Biochemist: The target is a cyanovirin-N domain-containing protein from Pleosporaceae, possibly just one domain of it: MHLPTPISTLLLLATSTLAYDSISFTTWNCTDCSPVPGTFCSVNTRSQLPPNLCIPMWNGSTYIRTFDATIPSCQVNLYLEDDCTGAAEVHRENGGRCETKGPTNSFQITC

The starting binder is an antibody Fv: VH: EVQLQQSGPELEKPGASVKISCKASGYTFTSYAMNWVKQSNGKSLEWIGNIFPRSNYISYNQKFKGRATLTVDKSSSTAYMQLKSLTSEDSAVYYCARLNFYIDALDYWGQGTTLTVSS VL: DIQMTQSPASLSASVGETVTITCRASKNIYNNLAWYQQKQGKSPQLLVYNAYNLSEGVPSRFSGSGSGTQFSLKINSLQPEDFGSYYCQHNDLFSSTFGGGTKLEIK

A model of the two together, with the target as the first chain:
């Protein structure tokens, strides 16, 4: 009997962003997410984020923008611990408005 | 001292598979992502993918999806990249490189593993 | 997908000259761009991160600049040890793109 279609192509498609709901964010170490001439602003972009996956992130930035939520219930959960334990600092999409954030050593998307 | 020590050179025939290792030392292995990069003809750098050792979450360059497989062994602090169905186009130097999340850059690189695929 | 276009592909210069290598991103990447130096027969090494921050131990004759989509690496007063290949790179945690590289050769 012939085996089912090769898994390689389907696995590639299944691991793409088409398979899950998500949200994007950027973190900024410059005030109000606004670079000032003569200063340096570190910006980290996090997009195509799989939900329900704890990701370590050593981030001392104090500002965050959230955007491109695929459904309204998606949120970014930031944690002081590096294993997504403890209380979450929650950020929900607000059209990319710059918000302050606390120290972060891990994050997880939930929708 | 952060070090990434890769396995030695490989010589393979078309259609075979190869598995390259990258042993990390000098840092907490599960706290950084491990990336794999191909260098063709001593010039072009192509990102193959990365793996987060704590979760085993993997992101692949679309070009390598289905042929490359990234794994880790946390107990030995070792990352692996397997490449199957080899062709002469796979002849290259392969690097592992550590992603530093604070700066979003590859701050330490392995010494490289040369793969030669010839009939 | 983000594409990185690096120019020139090769460059000849003499010791003591000043050179500039450019990199263009296909979309806004803010200042999230790294530069790597690769000497003949060696692994790449991080040179610049965040477009302008020199990695530890990098001489001050190197400088990075740019933001958004246009970036440059400048090398003042070239030294013999600066010849080799240079690559720009953007990484967003789950994907990465390198520029095509610039080979810097002695004239």
């Amino acid at each position: 009997m012939h085996l089912p279609t090769p898994i390689s192509t389907l696995l590639l498609l299944a691991t793409s962003t088409l398979a899950y709901d998500s949200i994007s964010f950027t973190t900024w170490n410059c005030t109000d997410c606004s670079p000032v001439p003569g200063t340096f602003c570190s910006v980290n972009t996090r997009s195509q984020l799989p939900p329900n996956l704890c990701i370590p992130m050593w981030n001392g930035s104090t500002y965050i923008r959230t955007f491109d939520a695929t459904i309204p219930s998606c949120q970014v959960n930031l944690y002081l611990e590096d294993d997504c334990t403890g209380a979450a600092e929650v950020h929900r999409e607000n059209g990319g408005r710059c918000e302050t954030k606390g120290p972060t050593n891990s994050f997880q998307i939930t929708c | 001292e952060v070090q990434l020590q890769q396995s030695g050179p490989e010589l393979e025939k078309p259609g075979a598979s190869v598995k390259i290792s990258c042993k990390a030392s000098g840092y907490t292995f599960t706290s950084y992502a491990m990336n794999w990069v191909k260098q063709s003809n001593g010039k072009s750098l192509e990102w193959i993918g990365n793996i987060f050792p704590r979760s085993n979450y993997i992101s692949y360059n679309q070009k390598f999806k289905g042929r490359a497989t990234l794994t880790v062994d946390k107990s030995s602090s070792t990352a692996y990249m397997q490449l199957k169905s080899l062709t002469s186009e796979d002849s290259a130097v392969y690097y592992c490189a550590r992603l530093n999340f604070y700066i979003d850059a590859l701050d330490y690189w392995g010494q490289g593993t040369t793969l030669t695929v010839s009939s | 997908d983000i594409q990185m276009t690096q120019s020139p592909a090769s460059l000849s210069a003499s010791v003591g000259e000043t050179v500039t290598i450019t990199c263009r991103a296909s979309k806004n990447i803010y200042n999230n761009l790294a530069w790597y130096q690769q000497k003949q027969g060696k692994s790449p090494q991080l040179l610049v991160y965040n477009a302008y921050n020199l990695s530890e131990g990098v001489p001050s004759r190197f400088s990075g600049s740019g933001s958004g989509t246009q970036f440059s690496l400048k090398i003042n007063s070239l030294q013999p040890e600066d010849f080799g290949s240079y690559y720009c790179q953007h990484n967003d945690l789950f994907s990465s793109t390198f520029g095509g590289g610039t080979k810097l050769e002695i004239k």

How does it sit?

Structural biologist: The structures are predictions, and every verdict on binding is computed from them, not measured. Numbering runs sequentially along each chain.

Heavy CDR-H3 meets a target strand: Asp104 hydrogen bonds to Asn44 and forms a salt bridge with Arg46, whose partners also include the backbone of heavy Phe101. Heavy Phe52, Tyr57, Phe101 and Tyr102 cover a hydrophobic target loop containing Pro50, Leu53, Ile55, Pro56 and Trp58, while heavy Arg54 pairs with target Asp82. Light CDR-L1 lies near target Val43, CDR-L2 at Phe40, and CDR-L3 around Arg46 and Leu49.

Biochemist: True or false: light N32E/F94L makes it a weaker binder.

Structural biologist: False, it is predicted to be stronger. In CDR-L1, Asn32 only grazes target Val43, Asn44 and Thr45. Glu32 packs against all three and hydrogen bonds to both the backbone and side chain of Thr45. In CDR-L3, Leu94 keeps target Leu49 but gives up the phenylalanine's contacts with Pro50 and Ile55. The longer glutamate's reach is the likelier benefit, though the substitutions come together. This design becomes the incumbent.

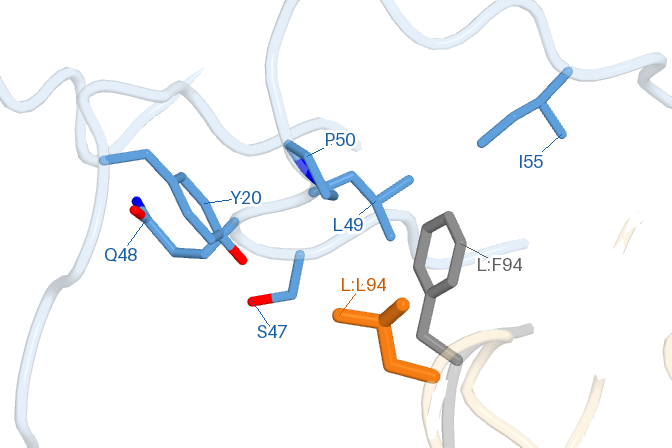
Light F94L near target Leu49, Pro50 and Ile55, with the old side chain gray, the new one orange and target residues blue. In every panel, a dashed line is a polar contact in that particular model; a bond that most other predictions lack is treated as absent in the text.

Biochemist: Does light L93Q weaken or strengthen the grip?

Structural biologist: It weakens the predicted grip greatly. Leu93 in CDR-L3 rests against target Arg46, Leu49 and Ile55, while glutamine keeps only Arg46. A polar amide probably suits those two aliphatic neighbours poorly. Hydrogen bonds from heavy Asp104 and light Asn31 disappear too. Leucine stays.

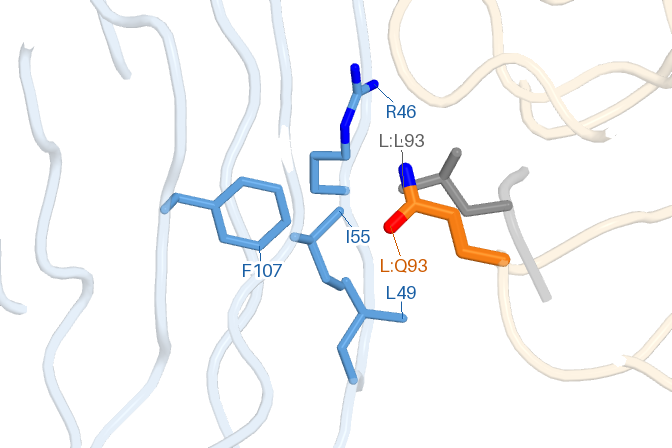
Light L93Q beside target Arg46, Leu49 and Ile55.

Biochemist: Should I worry that heavy Y57M with light Y30F might wreck binding?

Structural biologist: Yes, binding is predicted to worsen sharply. In CDR-H2, Met57 holds target Leu53 but loses the tyrosine's contact with Pro50. In CDR-L1, Tyr30 lies against target Trp28 and Val43, whereas Phe30 merely brushes Thr45. The binder also shifts, and heavy Phe52 and Phe101 lose target Ile55. Either substitution could be responsible, and neither is kept.

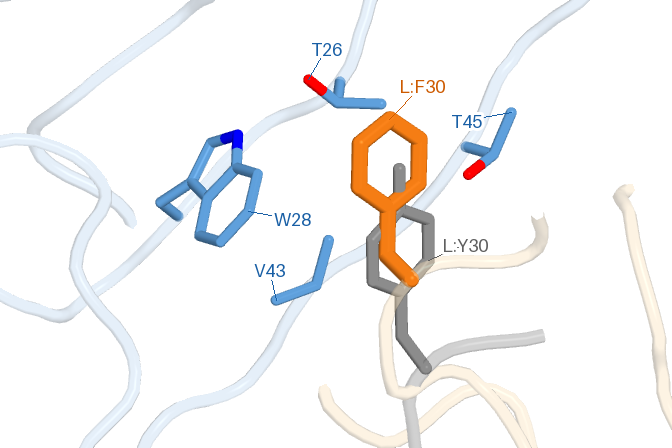
Light Y30F with target Trp28, Val43 and Thr45.

Biochemist: Does heavy F101M with light L94W give the target a stronger partner than the incumbent?

Structural biologist: No, a much weaker one by prediction. In the incumbent, heavy Phe101 covers target Ile55 and Pro56, and light Leu94 touches Leu49. The new design cannot be placed reliably on the target, so I can't say what methionine or tryptophan touches, or which does the harm.

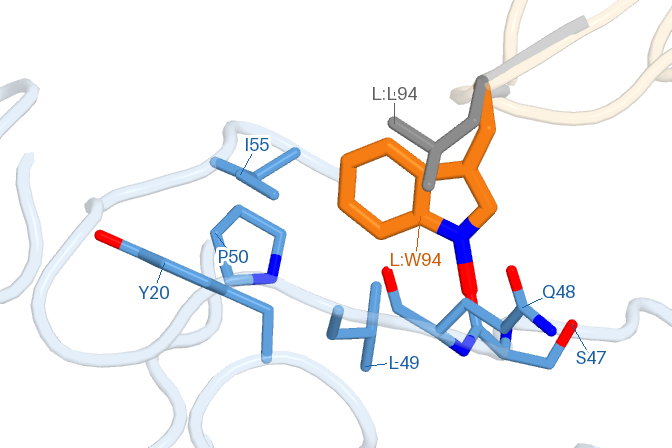
Light L94W with target Tyr20, Leu49 and Pro50.

Biochemist: True or false: heavy F52I weakens binding.

Structural biologist: False, the modelled binding strengthens. Phe52 in CDR-H2 packs against target Ile55, which the smaller isoleucine hardly reaches. The contacts don't explain the gain, but the ring is evidently dispensable. This is the new incumbent.

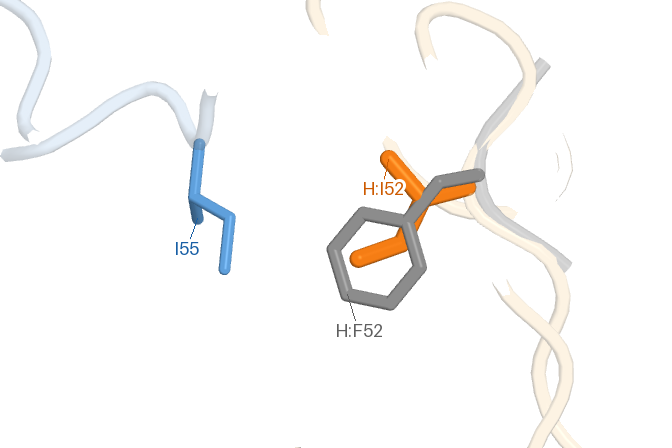
Heavy F52I next to target Ile55.

Biochemist: Which way does light L93S/L94A move the grip?

Structural biologist: It is expected to weaken. Ser93 retains the leucine's contacts with target Arg46 and Leu49 and adds a hydrogen bond to the Ser47 backbone. Position 94 goes from brushing target Ser47 and Leu49 to brushing Gln48. Perhaps one hydrogen bond cannot repay the hydrophobic bulk of two leucines. Both remain.

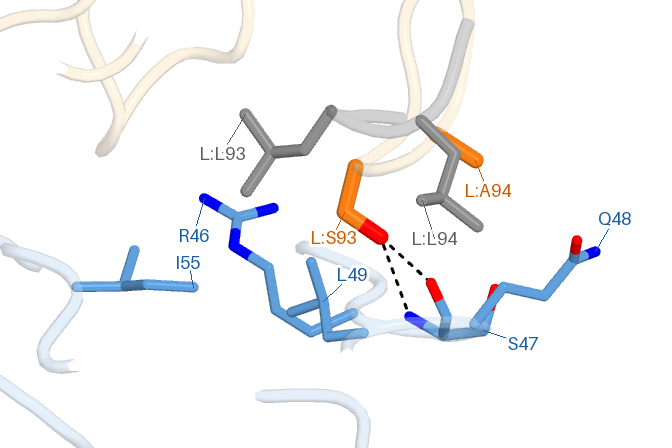
Light L93S/L94A with target Arg46, Ser47, Gln48 and Leu49.

Biochemist: Is heavy Y57W/Y102M cause for concern?

Structural biologist: No, it seems to leave predicted binding about where it is. The larger Trp57 adds target Leu49 to the tyrosine's Pro50 and Leu53. In CDR-H3, Met102 still lies against target Trp58, but the backbone hydrogen bond from Tyr102 to Asn44 is gone. The effects may cancel, or both may be small. The incumbent stands.

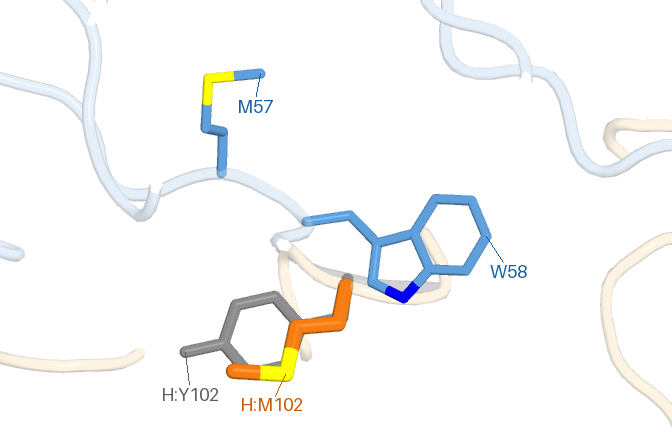
Heavy Y102M near target Met57 and Trp58.

Biochemist: Does heavy S31L with light Y52H make a stronger partner?

Structural biologist: Yes, a stronger one is predicted. In CDR-H1, Ser31 scarcely reaches target Pro56 and Asp82, while the longer leucine packs against Asp82. In CDR-L2, His52 makes no lasting contact, giving up the tyrosine's packing on target Phe40 and hydrogen bond to the Cys41 backbone.

The binder also repositions. Heavy Ile52 gains target Leu53, Phe101 gains Met57, and the backbone of Tyr102 bonds to Arg46 instead of Asn44. Heavy Tyr57 loses target Pro50, and Asp104 its bond to Asn44. The new seating may matter more than either side chain. Both substitutions carry forward.

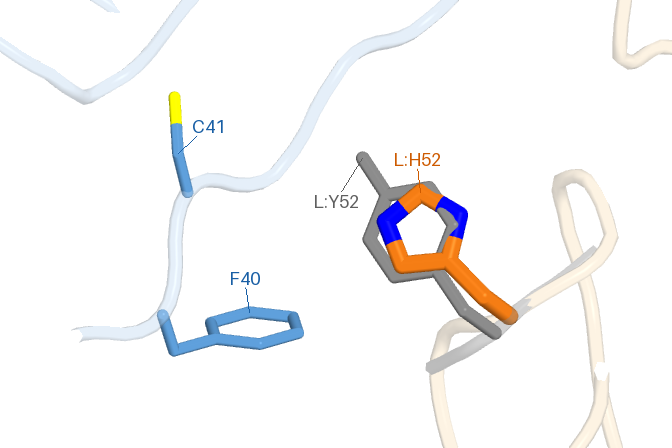
Light Y52H near target Phe40 and Cys41, with the old binder laid onto the new pose.

Biochemist: True or false: heavy F101I with light N31V gives a weaker binder.

Structural biologist: True, it is modelled as weaker. Heavy Ile101 keeps the backbone bond to target Arg46 and the contact with Pro56, but loses Ile55 and Met57, which the ring spans. Light Asn31 hydrogen bonds to target Thr45 and the Val43 backbone, something valine's side chain cannot do. The pose moves as well. Both losses plausibly count, and the incumbent stays.

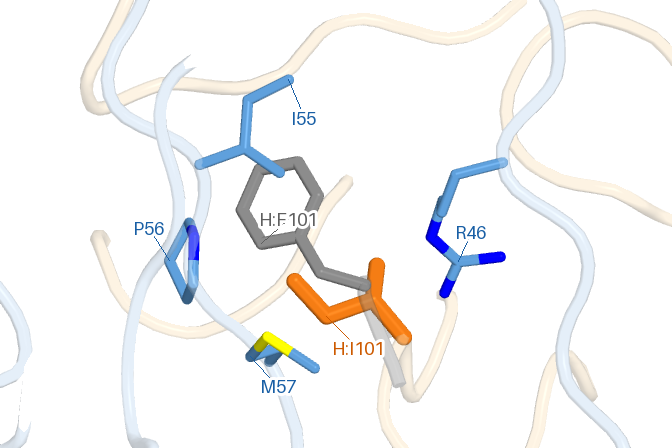
Heavy F101I among target Arg46, Ile55, Pro56 and Met57.

Biochemist: Does light E32Y tighten or loosen the hold?

Structural biologist: It loosens the computed hold considerably. In the incumbent's present pose, Glu32 packs against target Thr45 and hydrogen bonds to the backbone and side chain of Ser47. Tyrosine only packs against Asn44, and heavy Tyr102 loses its bond to Arg46. This strand edge seems to favor a flexible hydrogen bond acceptor over a ring. Glutamate stays.

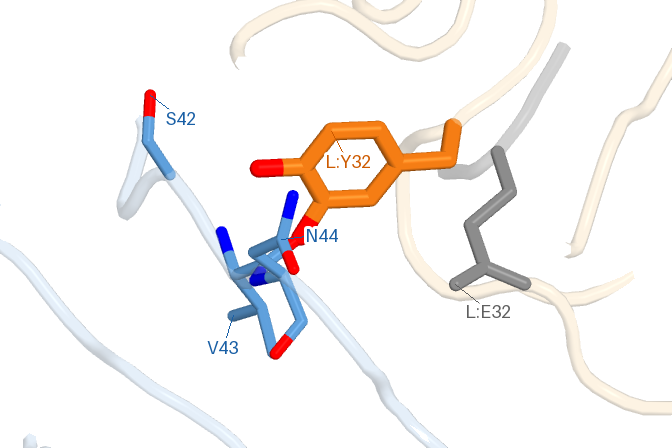
Light E32Y near target Ser42, Val43 and Asn44, with the old binder superposed on the new pose.

Biochemist: Should light Y30G worry me?

Structural biologist: Yes, binding is predicted to worsen. Tyr30 now lies across target Thr45, Ser47 and Phe67 and hydrogen bonds to Asp68. Glycine has no side chain to replace any of that, and light Asn50 also loses its bond to the target Val43 backbone. Both ring and hydroxyl appear useful, so tyrosine is retained.

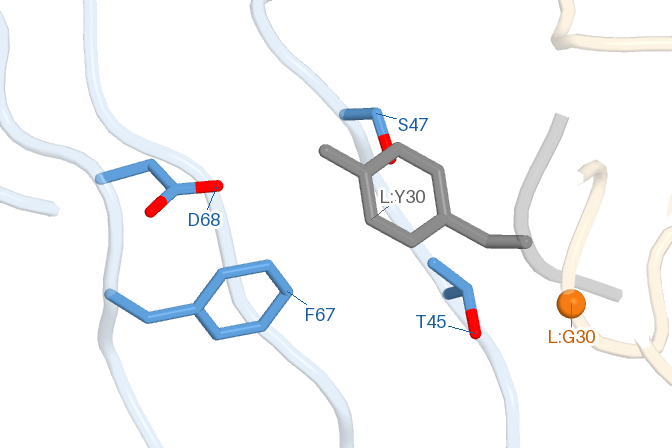
Light Y30G with target Thr45, Ser47, Phe67 and Asp68.

Biochemist: Is heavy S55D/F101Y a stronger partner than the incumbent?

Structural biologist: No, a weaker one in the prediction. In CDR-H2, Asp55 packs against target Leu53, which serine only skims, putting a charge beside a hydrophobic residue. Tyr101 keeps target Arg46, Ile55 and Pro56 but loses Met57. Heavy Asp104 regains its bonds to target Asn44 and Arg46, while Ile52 loses Leu53 and Tyr102 its bond to Arg46. The charge or the added hydroxyl could be at fault, and neither is kept.

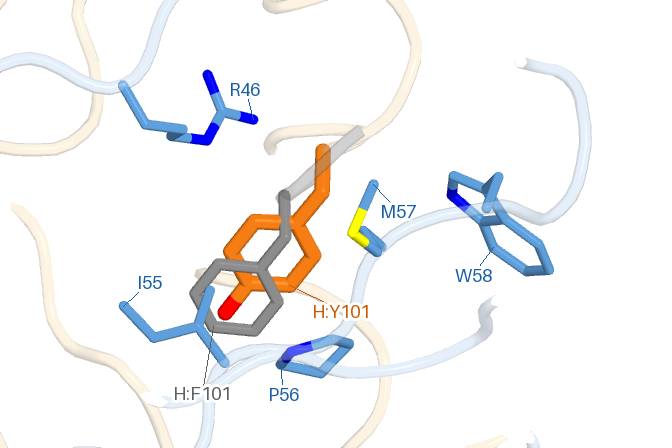
Heavy F101Y beside target Arg46, Ile55, Pro56 and Met57.

Biochemist: True or false: heavy S55E with light E32W weakens binding.

Structural biologist: True, it is predicted to be much weaker. Heavy Glu55 reaches further than serine, onto target Leu53 and Cys54. Light Trp32 packs against target Thr45 and Arg46 but lacks the glutamate's bonds to Ser47. The binder shifts, and the salt bridge from heavy Arg54 to target Asp82 breaks. This echoes light E32Y, although Glu55 may contribute. The incumbent is unchanged.

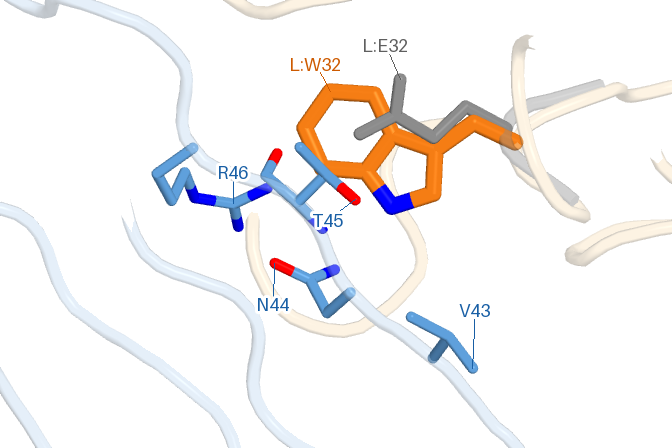
Light E32W by target Thr45 and Arg46, with the old binder laid onto the new pose.

Biochemist: Does light N53R/L94R weaken or strengthen the grip?

Structural biologist: It strengthens the modelled grip. In CDR-L2, Arg53 does what asparagine does, packing against target Phe40 and hydrogen bonding to Ser42. Leu94 touches target Pro50 and Leu53 in the incumbent; Arg94 keeps Pro50 and extends to Tyr20, packing against it and forming a hydrogen bond. Heavy Asp104 also gains packing against target Arg46. Arginine's length and polar tip suggest position 94 as the source, though it isn't tested alone. This becomes the incumbent.

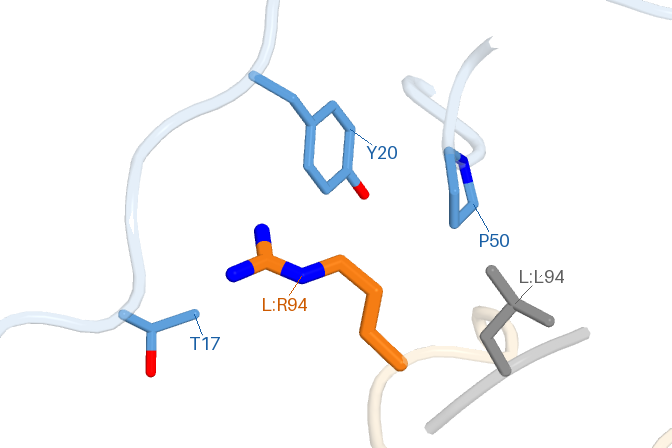
Light L94R with target Thr17, Tyr20 and Pro50, the old binder superposed on the new pose.

Biochemist: Might light N50V spoil binding?

Structural biologist: Yes, binding is expected to worsen. Asn50 in CDR-L2 hydrogen bonds to the target Val43 backbone, while nonpolar valine only grazes Val43 and Asn44. Heavy Tyr102 and Asp104 also lose contacts with target Arg46, and light Arg53 with Phe40. That one bond may help seat the other loops, so asparagine stays.

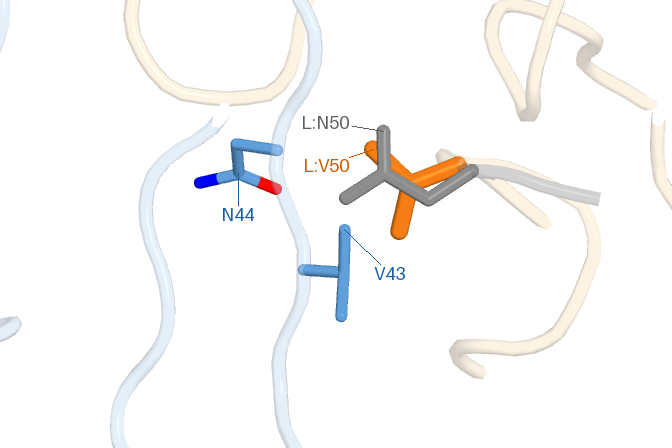
Light N50V beside target Val43 and Asn44.

Biochemist: Does heavy I103N with light N31Q give the target a stronger partner?

Structural biologist: No, a weaker one is predicted. In CDR-H3, Ile103 just brushes target Arg46, and asparagine makes no consistent contact. Light Gln31 keeps the hydrogen bond to target Thr45 but loses the one to the Val43 backbone. The extra methylene may misplace the amide, though the heavy substitution could matter too. Neither carries forward.

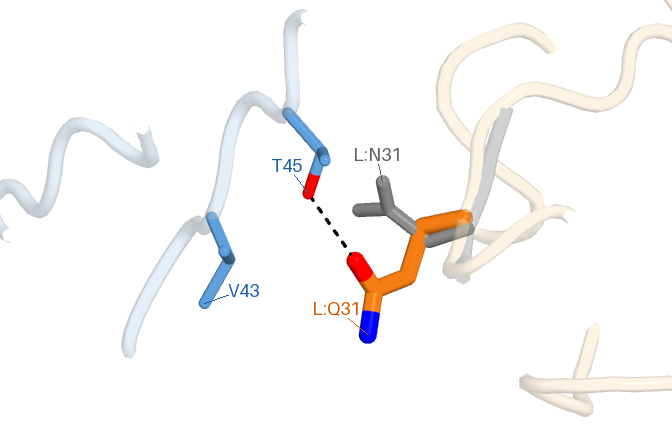
Light N31Q near target Val43 and Thr45.

Biochemist: True or false: heavy I52W/D104T makes a weaker binder.

Structural biologist: True, a far weaker one by prediction. Trp52 lies on target Ile55 and Pro56 instead of the isoleucine's Leu53. Thr104 hydrogen bonds to target Arg46, where aspartate packs, but removes a negative charge beside it. Heavy Arg54 loses its salt bridge to target Asp82, and light Arg94 its bond to Tyr20. The bulky indole may disturb its neighbours, but the two effects can't be separated. The incumbent holds.

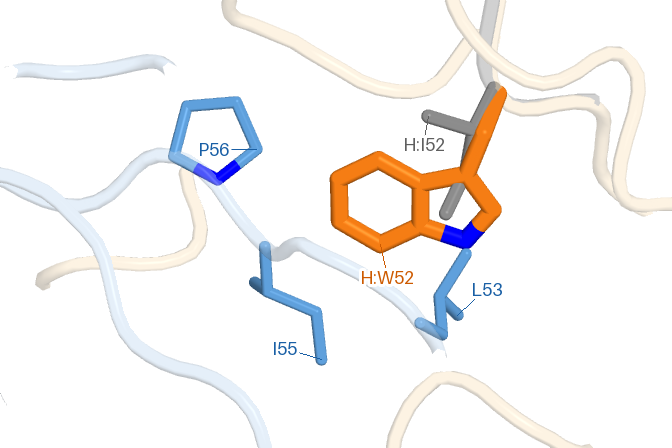
Heavy I52W with target Leu53, Ile55 and Pro56.

Biochemist: Which design is best overall?

Structural biologist: The one carrying heavy S31L/F52I and light N32E/Y52H/N53R/F94R. It has a confidently modelled interface and is predicted to bind far better than the start: VH: EVQLQQSGPELEKPGASVKISCKASGYTFTLYAMNWVKQSNGKSLEWIGNIIPRSNYISYNQKFKGRATLTVDKSSSTAYMQLKSLTSEDSAVYYCARLNFYIDALDYWGQGTTLTVSS VL: DIQMTQSPASLSASVGETVTITCRASKNIYNELAWYQQKQGKSPQLLVYNAHRLSEGVPSRFSGSGSGTQFSLKINSLQPEDFGSYYCQHNDLRSSTFGGGTKLEIK

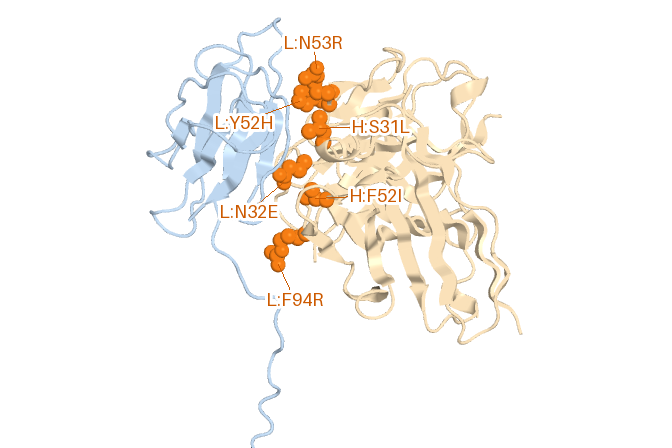
The whole final complex, with the target pale blue, the binder pale orange and side chains that differ from the start as orange spheres.

Biochemist: What does this target want from a binder?

Structural biologist: Along the target strand from Val43 to Ser47, the predictions favor well-placed hydrogen bonds, from light Asn31, Glu32 and Asn50 and the backbone of heavy Phe101 and Tyr102. Light Tyr30 extends that patch to target Phe67 and Asp68.

On the loop from Leu49 to Met57, they favor hydrophobic cover: leucine at light 93, isoleucine at heavy 52, and aromatic rings at heavy 57 and 101. Around the edges, the best design has heavy Leu31 and Arg54 at target Asp82, light Arg53 at Phe40 and Ser42, and light Arg94 at Tyr20.

They disfavor a large ring at light 32, glycine at light 30, valine at light 50 and glutamine at light 93. Less certainly, since these come from paired substitutions, they argue against replacing heavy Phe101 or light Asn31, an acid at heavy 55, and tryptophan at heavy 52.